# Mutating a nanobody against a RelE/ParE family toxin

The target is a Flavobacterium toxin of the RelE/ParE family, part of a type II toxin-antitoxin system. Its site combines the edge of a strand with a neighbouring helical face bearing both hydrophobic and charged side chains.

Target sequence: MRKVVISKRATYELEDLFDFLDYKWSIDIRKKVAQKLNKNIEKIRLNPELFPKSTVRNTRKCVVSKQISLYYDFDEKNLNILRIFDTRQDPNKIKKIE

Starting nanobody: QVQLVETGGGLVQAGGSLRLSCATSGFTFSKRDFGWYRQAPGKERELVASISRGGSTNYADSVKGRFTISRDNAKNTISLEMNSLKPDDTAVYYCNILWPGLPHIQNWGQGTQVTVSS

In silico complex, binder last:
Amino acid sequence: MRKVVISKRATYELEDLFDFLDYKWSIDIRKKVAQKLNKNIEKIRLNPELFPKSTVRNTRKCVVSKQISLYYDFDEKNLNILRIFDTRQDPNKIKKIE
Amino acid sequence: QVQLVETGGGLVQAGGSLRLSCATSGFTFSKRDFGWYRQAPGKERELVASISRGGSTNYADSVKGRFTISRDNAKNTISLEMNSLKPDDTAVYYCNILWPGLPHIQNWGQGTQVTVSS
Repeated sequence: MRKVVISKRATYELEDLFDFLDYKWSIDIRKKVAQKLNKNIEKIRLNPELFPKSTVRNTRKCVVSKQISLYYDFDEKNLNILRIFDTRQDPNKIKKIE
Repeated sequence: QVQLVETGGGLVQAGGSLRLSCATSGFTFSKRDFGWYRQAPGKERELVASISRGGSTNYADSVKGRFTISRDNAKNTISLEMNSLKPDDTAVYYCNILWPGLPHIQNWGQGTQVTVSS
């Protein structure tokens, strides 16, 4: 079973997402979003080829919700979470996948 | 890079003490919960102690009263003070970030070996 490893960039993005949810919404909503993230991380950990890869890069996109996407790659040992992107917070991140 | 580096392991006689340290980088230390884990040969890795960003601690039953987890937000380090060590405590010890509701996100380091002789 692949280990799930988070990048430095995705770590800050996850921090920002959870802080945003706690501040603007509630801890209960943040817990629900965390549950949805966990379900999708488990899904791609078990089947990392589930989503198509980019033709230029070996990066894949997992849509978690209307607003939240995971960008990842993988090898034999690891599932690498590269980005956790929330379209409501940072329109500049929409322009750049990597 | 997200890094967690464990030090302080060694060989100690039963009843002895060790203090493990975990140096961290690549994330906002003060916003994170942490755990110390251990893995004995042939066994699965288990969480033995955790500390929240607010300082609340939790311990596995097997180490309660003997181990103390602490954090230093100024140095970005987590420590595990281990007293009254038993041979059953022999394992490689790892620290890691605890993400709320995301148990599979783990950036494991090499760990530090603790060996307790009888």

Residues are numbered sequentially along each chain, without an antibody numbering scheme. Every structure and binding outcome here comes from computation rather than experiment. Each trial mutates the running best, initially the starting nanobody, and is compared with it.

1. In CDR3, leucine goes in place of Gly101, which grazes target Ala34 and Asn38, and tyrosine in place of His104, which hydrogen-bonds and packs with target Glu42 and Arg45. If both mutations are made, binding is likely to be poorer. No reliable pose emerges, so crowding by the larger side chains is only a guess. The starting nanobody stays.

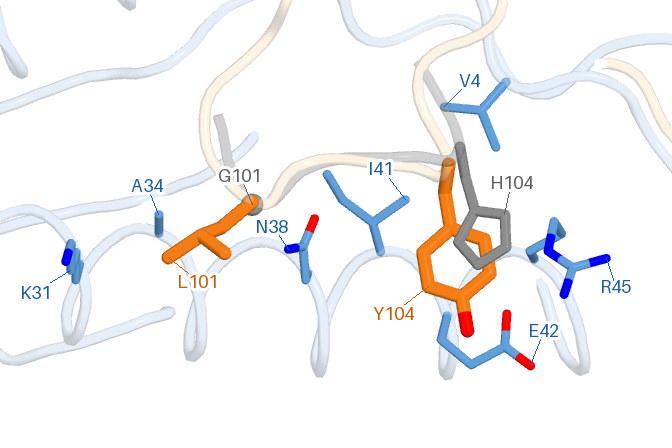
Tyrosine in place of His104 and leucine in place of Gly101 near target Asn38, Glu42 and Arg45, with old side chains gray, new ones orange and target residues blue. The close-ups each come from a single predicted structure, whose polar contacts are dashed; the text counts only contacts that most of the models share.

2. Methionine goes in place of CDR1's Phe27, which brushes target Thr11, Tyr12 and Glu15, and serine in place of His104, the partner of target Glu42 and Arg45. The predicted outcome is a large gain of affinity. Met27 remains peripheral, while Ser104 hydrogen-bonds to target Asn38 and Glu42. Binder Leu102 and Pro103 gain packing on target Ala34 and Asn38, respectively. The small serine may let the loop settle closer, though its effect is not isolated. Both mutations are carried forward.

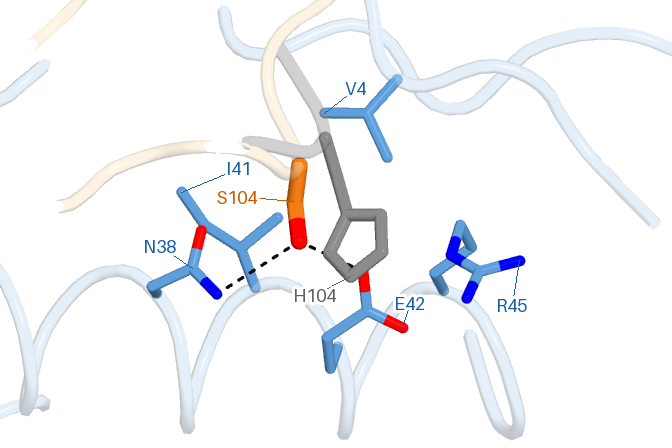
Serine in place of His104, with target Asn38, Glu42 and Arg45.

3. Binder Leu102 packs on target Leu14, Phe18, Ala34, Leu37 and Asn38, and binder Ile105 on target Ile6 and Ile41. When valine and proline are introduced in their respective places, predicted binding is greatly weakened. The pose is uncertain, but proline could distort the approach to the target's strand. Neither is kept.

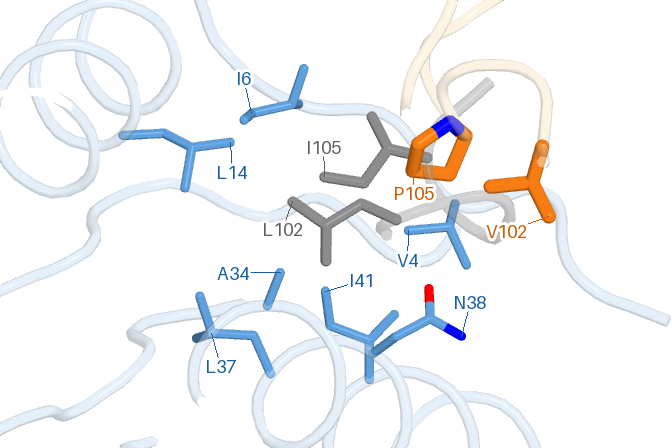
Valine in place of Leu102 and proline in place of Ile105, overlaid on the earlier pose near target Ile6, Leu37 and Ile41.

4. Asparagine goes in place of CDR1's Arg32, which forms a salt bridge with target Glu15, and tryptophan in place of CDR3's Pro100, which rests on target Phe18. With these mutations, binding is likely to be far better. Asn32 hydrogen-bonds to Glu15, and Trp100 spreads across target Leu14, Glu15, Phe18 and Arg30, while binder Trp99 shifts from Leu14 and Glu15 to Ile6. Binder Lys31 and Arg53 gain salt bridges to target Asp16 and Asp19, respectively. The broad ring plausibly covers the helical face better than proline. Both mutations join the running best.

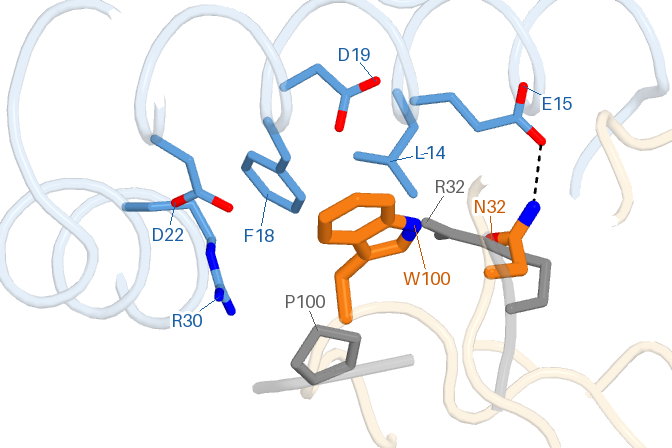
Tryptophan in place of Pro100 and asparagine in place of Arg32, with target Leu14, Glu15, Phe18 and Arg30.

5. Phenylalanine goes in place of the lightly engaged Met27, and threonine in place of Gln106, which packs on target Lys3 and hydrogen-bonds to the backbone of target Val4. The prediction is a large loss of affinity. Phe27 stays peripheral and Thr106 keeps the hydrogen bonds, but the Lys3 contact goes, as does binder Asn107's packing on target Ile6. These small changes hardly explain so large a drop. The running best stands.

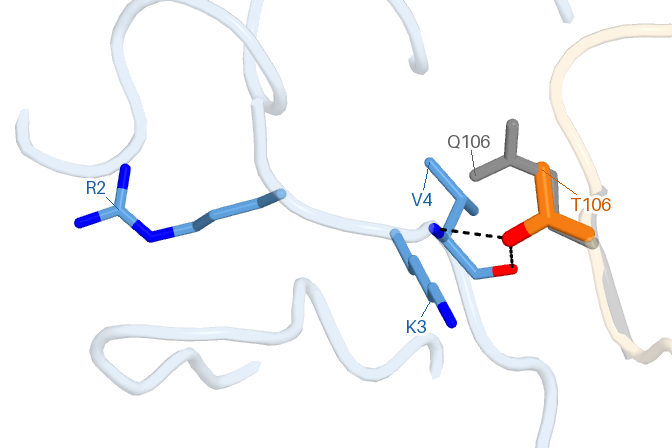
Threonine in place of Gln106, with target Arg2, Lys3 and Val4.

6. Valine goes in place of Leu102, which lies between the target's helices, and lysine in place of Asn107, which packs on target Val5 and Ile6 and hydrogen-bonds to the Ile6 backbone. When these enter the running best, modelled binding is much weakened. Val102 misses target Leu14 and Leu37, Lys107 finds no lasting partner, and binder Trp100 leaves target Phe18. Losing the asparagine's hold on the strand probably contributes. Both are dropped.

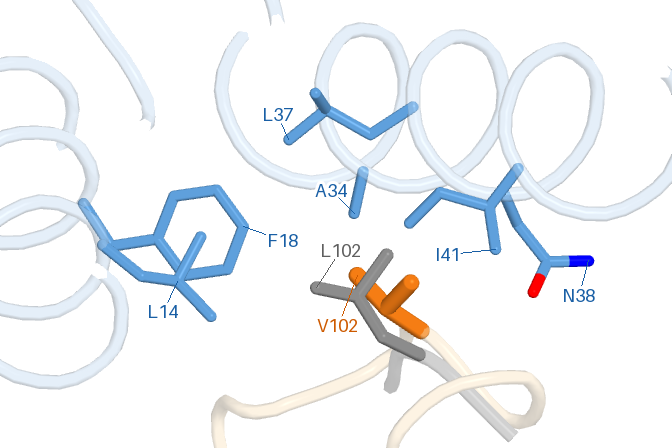
Valine in place of Leu102, with target Leu14, Phe18 and Leu37.

7. Tyrosine goes in place of CDR2's Arg53, which pairs with target Asp19, and valine in place of Trp100, which covers target Leu14, Glu15, Phe18 and Arg30. If both are made, binding is expected to be far poorer. Tyr53 makes no stable contact, and Val100 packs only on the target's Lys31. Losing a charge pair and a broad hydrophobic contact together is the likely cost. Neither is retained.

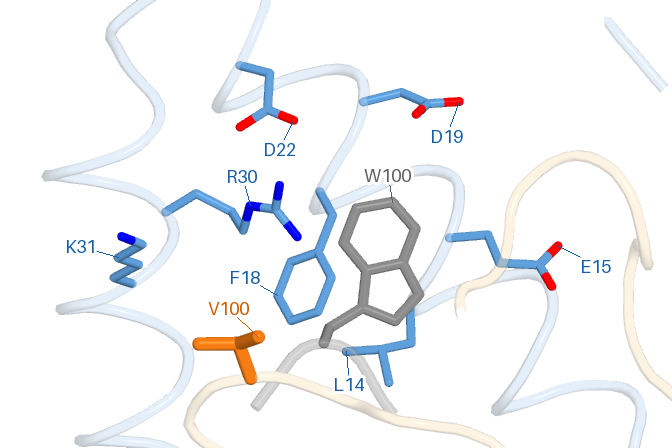
Valine in place of Trp100, with target Leu14, Phe18, Arg30 and Lys31.

8. Arginine goes in place of Asn32, which hydrogen-bonds to target Glu15, and histidine in place of Ser104, which does so to target Asn38 and Glu42. The predicted result is a steep loss of affinity. Without a dependable pose, the blame cannot be divided between these two returns to starting residues. The running best is unchanged.

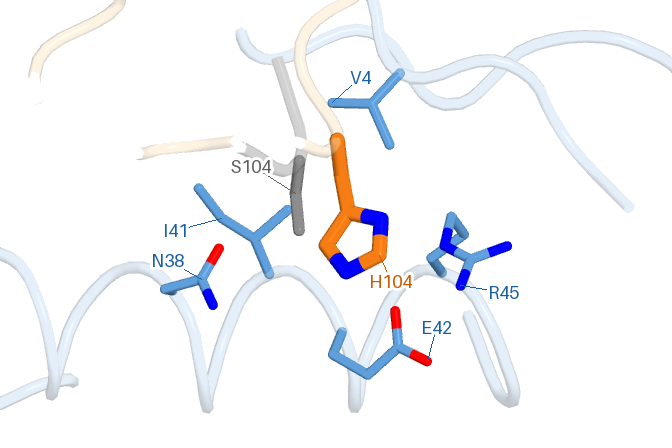
Histidine in place of Ser104, with target Asn38, Ile41 and Glu42.

9. Leucine goes in place of CDR1's Gly26, which skims target Lys8, Thr11 and Tyr12, and phenylalanine in place of Leu102, which packs between target Phe18 and Leu37. When these are introduced, predicted binding is greatly weakened. The placement is uncertain, though a rigid ring might fit poorly between the helices. Both are discarded.

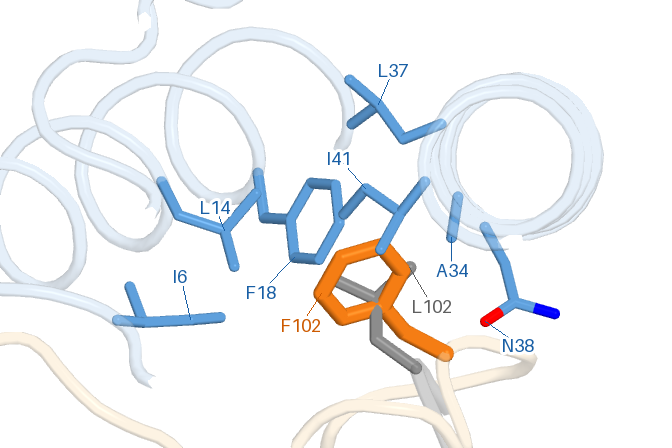
Phenylalanine in place of Leu102, with target Leu14, Phe18, Ala34 and Leu37.

10. Proline goes in place of Trp99, which packs on target Ile6 and Thr11, and aspartate in place of Asn107, which holds target Val5 and Ile6. With this pair, binding is likely to be far poorer. No trustworthy pose results. Proline offers much less surface, and aspartate lacks asparagine's hydrogen-bond donor, so either could be responsible. Neither is kept.

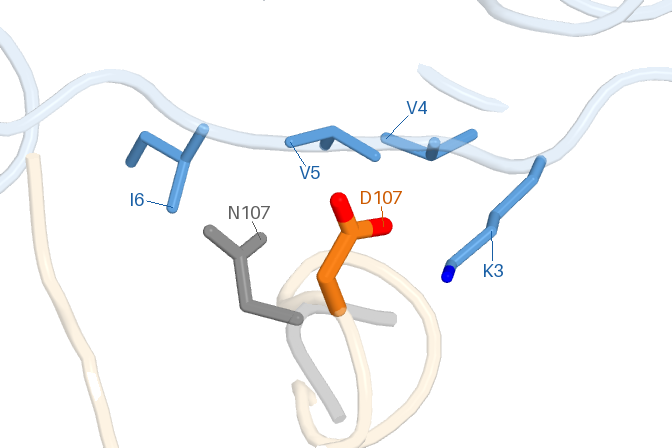
Aspartate in place of Asn107, overlaid on the earlier pose beside target Val5 and Ile6.

11. Alanine goes in place of Met27, which lies loosely by target Thr11, Tyr12 and Glu15, and arginine in place of Asn32, a hydrogen-bond partner of Glu15. The computed outcome is a large loss of affinity. Ala27 only grazes Tyr12. Arg32 regains its salt bridge, but the pose shifts, binder Thr28 loses its backbone hydrogen bond to Glu15, and Trp100 leaves target Leu14. The long arginine may disturb its neighbours more than its charge helps. The running best remains.

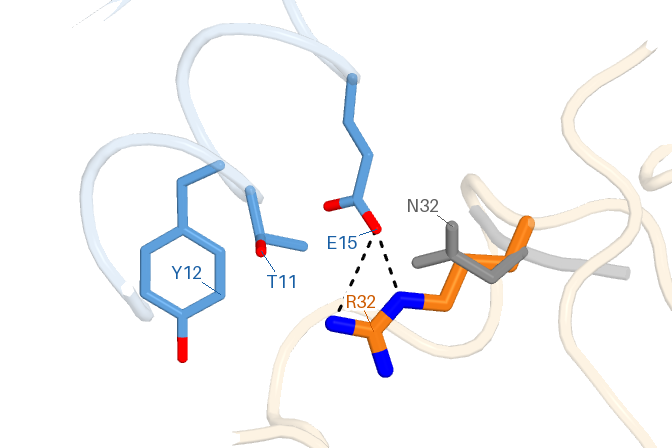
Arginine in place of Asn32, with target Thr11, Tyr12 and Glu15.

12. Phenylalanine goes in place of the peripheral Met27, and proline in place of Trp100, which spans target Leu14, Glu15, Phe18 and Arg30. When both are introduced, binding is predicted to weaken sharply. Phe27 packs on target Thr11, but Pro100 scarcely reaches target Arg30 and Ala34. Binder Trp99 moves onto the vacated patch and gives up target Ile6, suggesting that one tryptophan cannot cover both places. Both mutations are set aside.

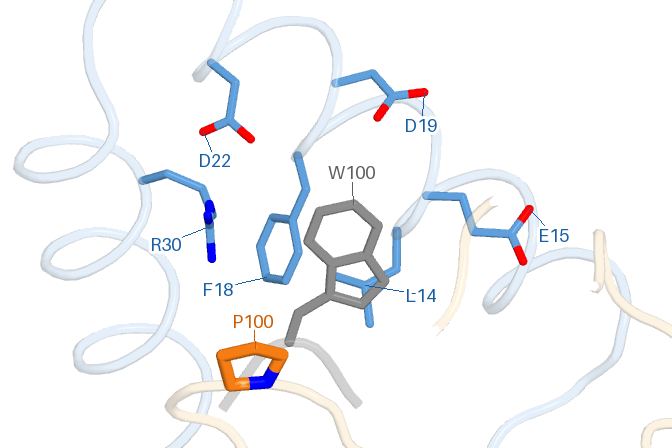
Proline in place of Trp100, with target Leu14, Glu15, Phe18 and Arg30.

13. Arginine goes in place of Gly26, which lies near target Lys8, and glycine in place of Ser104, which hydrogen-bonds to target Asn38 and Glu42. If these are made, binding is likely to be much poorer. There is no credible pose to inspect, but glycine lacks serine's hydroxyl, and arginine might be repelled by Lys8. Neither goes forward.

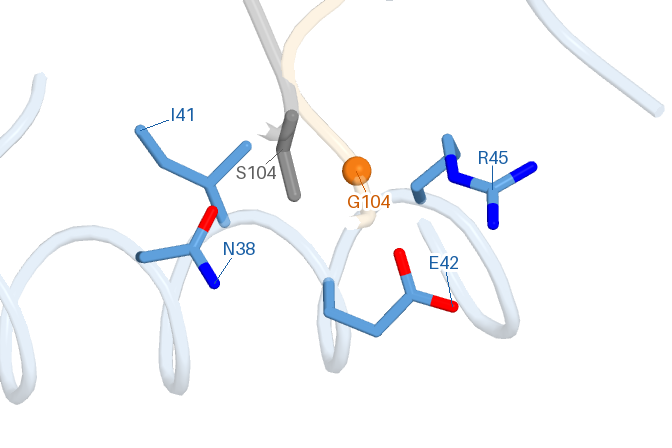
Glycine in place of Ser104, with target Asn38 and Glu42.

14. Phenylalanine goes in place of Met27, in slight contact with the target, and glutamine in place of Asn32, which hydrogen-bonds to target Glu15. The prediction is a large drop in affinity. Both new residues touch the target only lightly, binder Lys31 loses its salt bridge to Asp16, and binder Arg53 loses its own to Asp19. The longer amide may be misaligned with Glu15, although phenylalanine could also contribute. The running best holds.

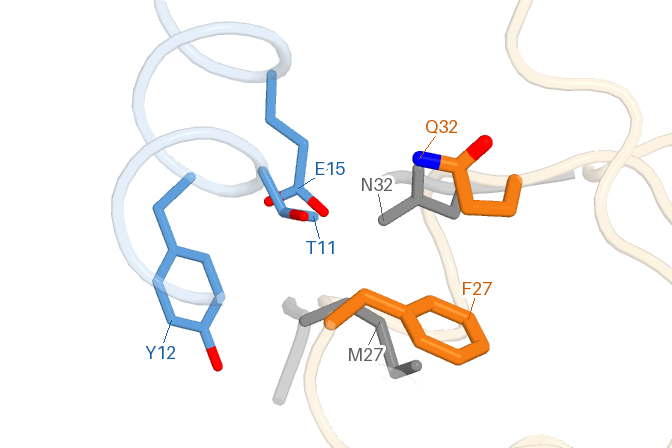
Phenylalanine in place of Met27 and glutamine in place of Asn32, with target Thr11, Tyr12 and Glu15.

15. Glutamate goes in place of Gly26, which brushes target Lys8, and valine in place of Arg53, the partner of target Asp19. When these are introduced, modelled binding is greatly weakened. Glu26 forms a salt bridge with Lys8, but Val53 has no steady partner, binder Thr28 loses a hydrogen bond to target Glu15, and Trp100 leaves target Leu14. The new charge pair apparently cannot offset these losses. Both are dropped.

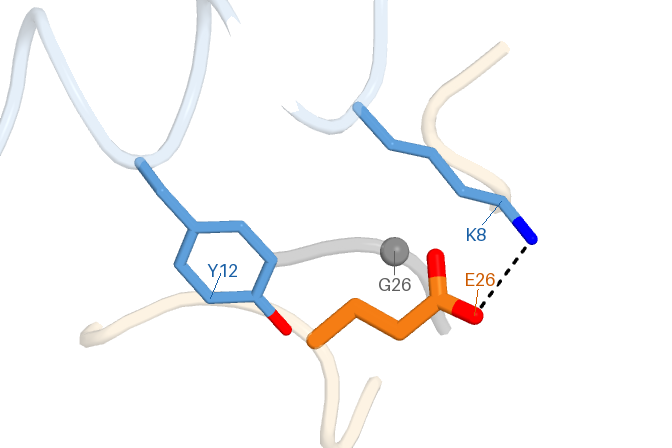
Glutamate in place of Gly26, with target Lys8 and Tyr12.

16. Histidine goes in place of Asn32, which hydrogen-bonds to target Glu15, and methionine in place of Leu102, which packs on target Leu14, Phe18, Ala34, Leu37 and Asn38. With both mutations, binding is likely to be better. His32 keeps the hydrogen bond and adds packing on Glu15, as binder Lys31 now also does. Met102 misses Leu14 and Leu37, just as valine did, so those contacts seem dispensable. Closer packing around Glu15 may explain the gain, but neither mutation is tested alone. Both are carried forward.

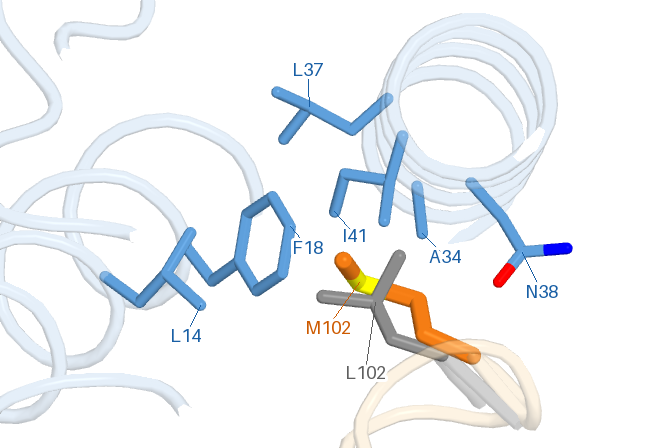
Methionine in place of Leu102, with target Phe18, Ala34 and Asn38.

The design from trial 16 is the overall best, with a confidently modelled interface and far better predicted binding than the start. It carries the mutations Met27, His32, Trp100, Met102 and Ser104.

Final nanobody: QVQLVETGGGLVQAGGSLRLSCATSGMTFSKHDFGWYRQAPGKERELVASISRGGSTNYADSVKGRFTISRDNAKNTISLEMNSLKPDDTAVYYCNILWWGMPSIQNWGQGTQVTVSS

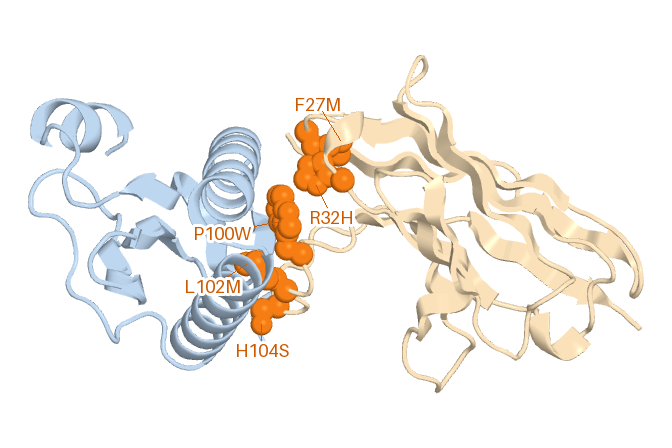
The whole final complex, with the target pale blue, the binder pale orange and side chains that differ from the start as orange spheres.

Because mutations come in pairs, preferences at single positions remain inferences. On the target's helices, the predictions favor a broad aromatic at binder position 100 over Leu14 and Phe18, methionine or leucine at 102 against Phe18, Ala34 and Asn38, and a small hydroxyl-bearing residue at 104 for Asn38 and Glu42. Along the strand, they favor keeping binder Trp99 and Ile105 on target Ile6, with binder Gln106 and Asn107 hydrogen-bonded to the target's backbone.

The target's acidic patch appears to want a compact hydrogen-bonding residue, histidine or asparagine, at binder position 32. This joins binder Thr28 at Glu15, while the positive charges of binder Lys31 and Arg53 meet Asp16 and Asp19. The predictions also favor keeping Gly26 and Met27, though their sparse contacts do not explain why. They argue against long side chains at 32, small ones at 100, rings or glycine at 104, proline at 99 or 105, charge at 107, and gaining one salt bridge at the expense of established contacts.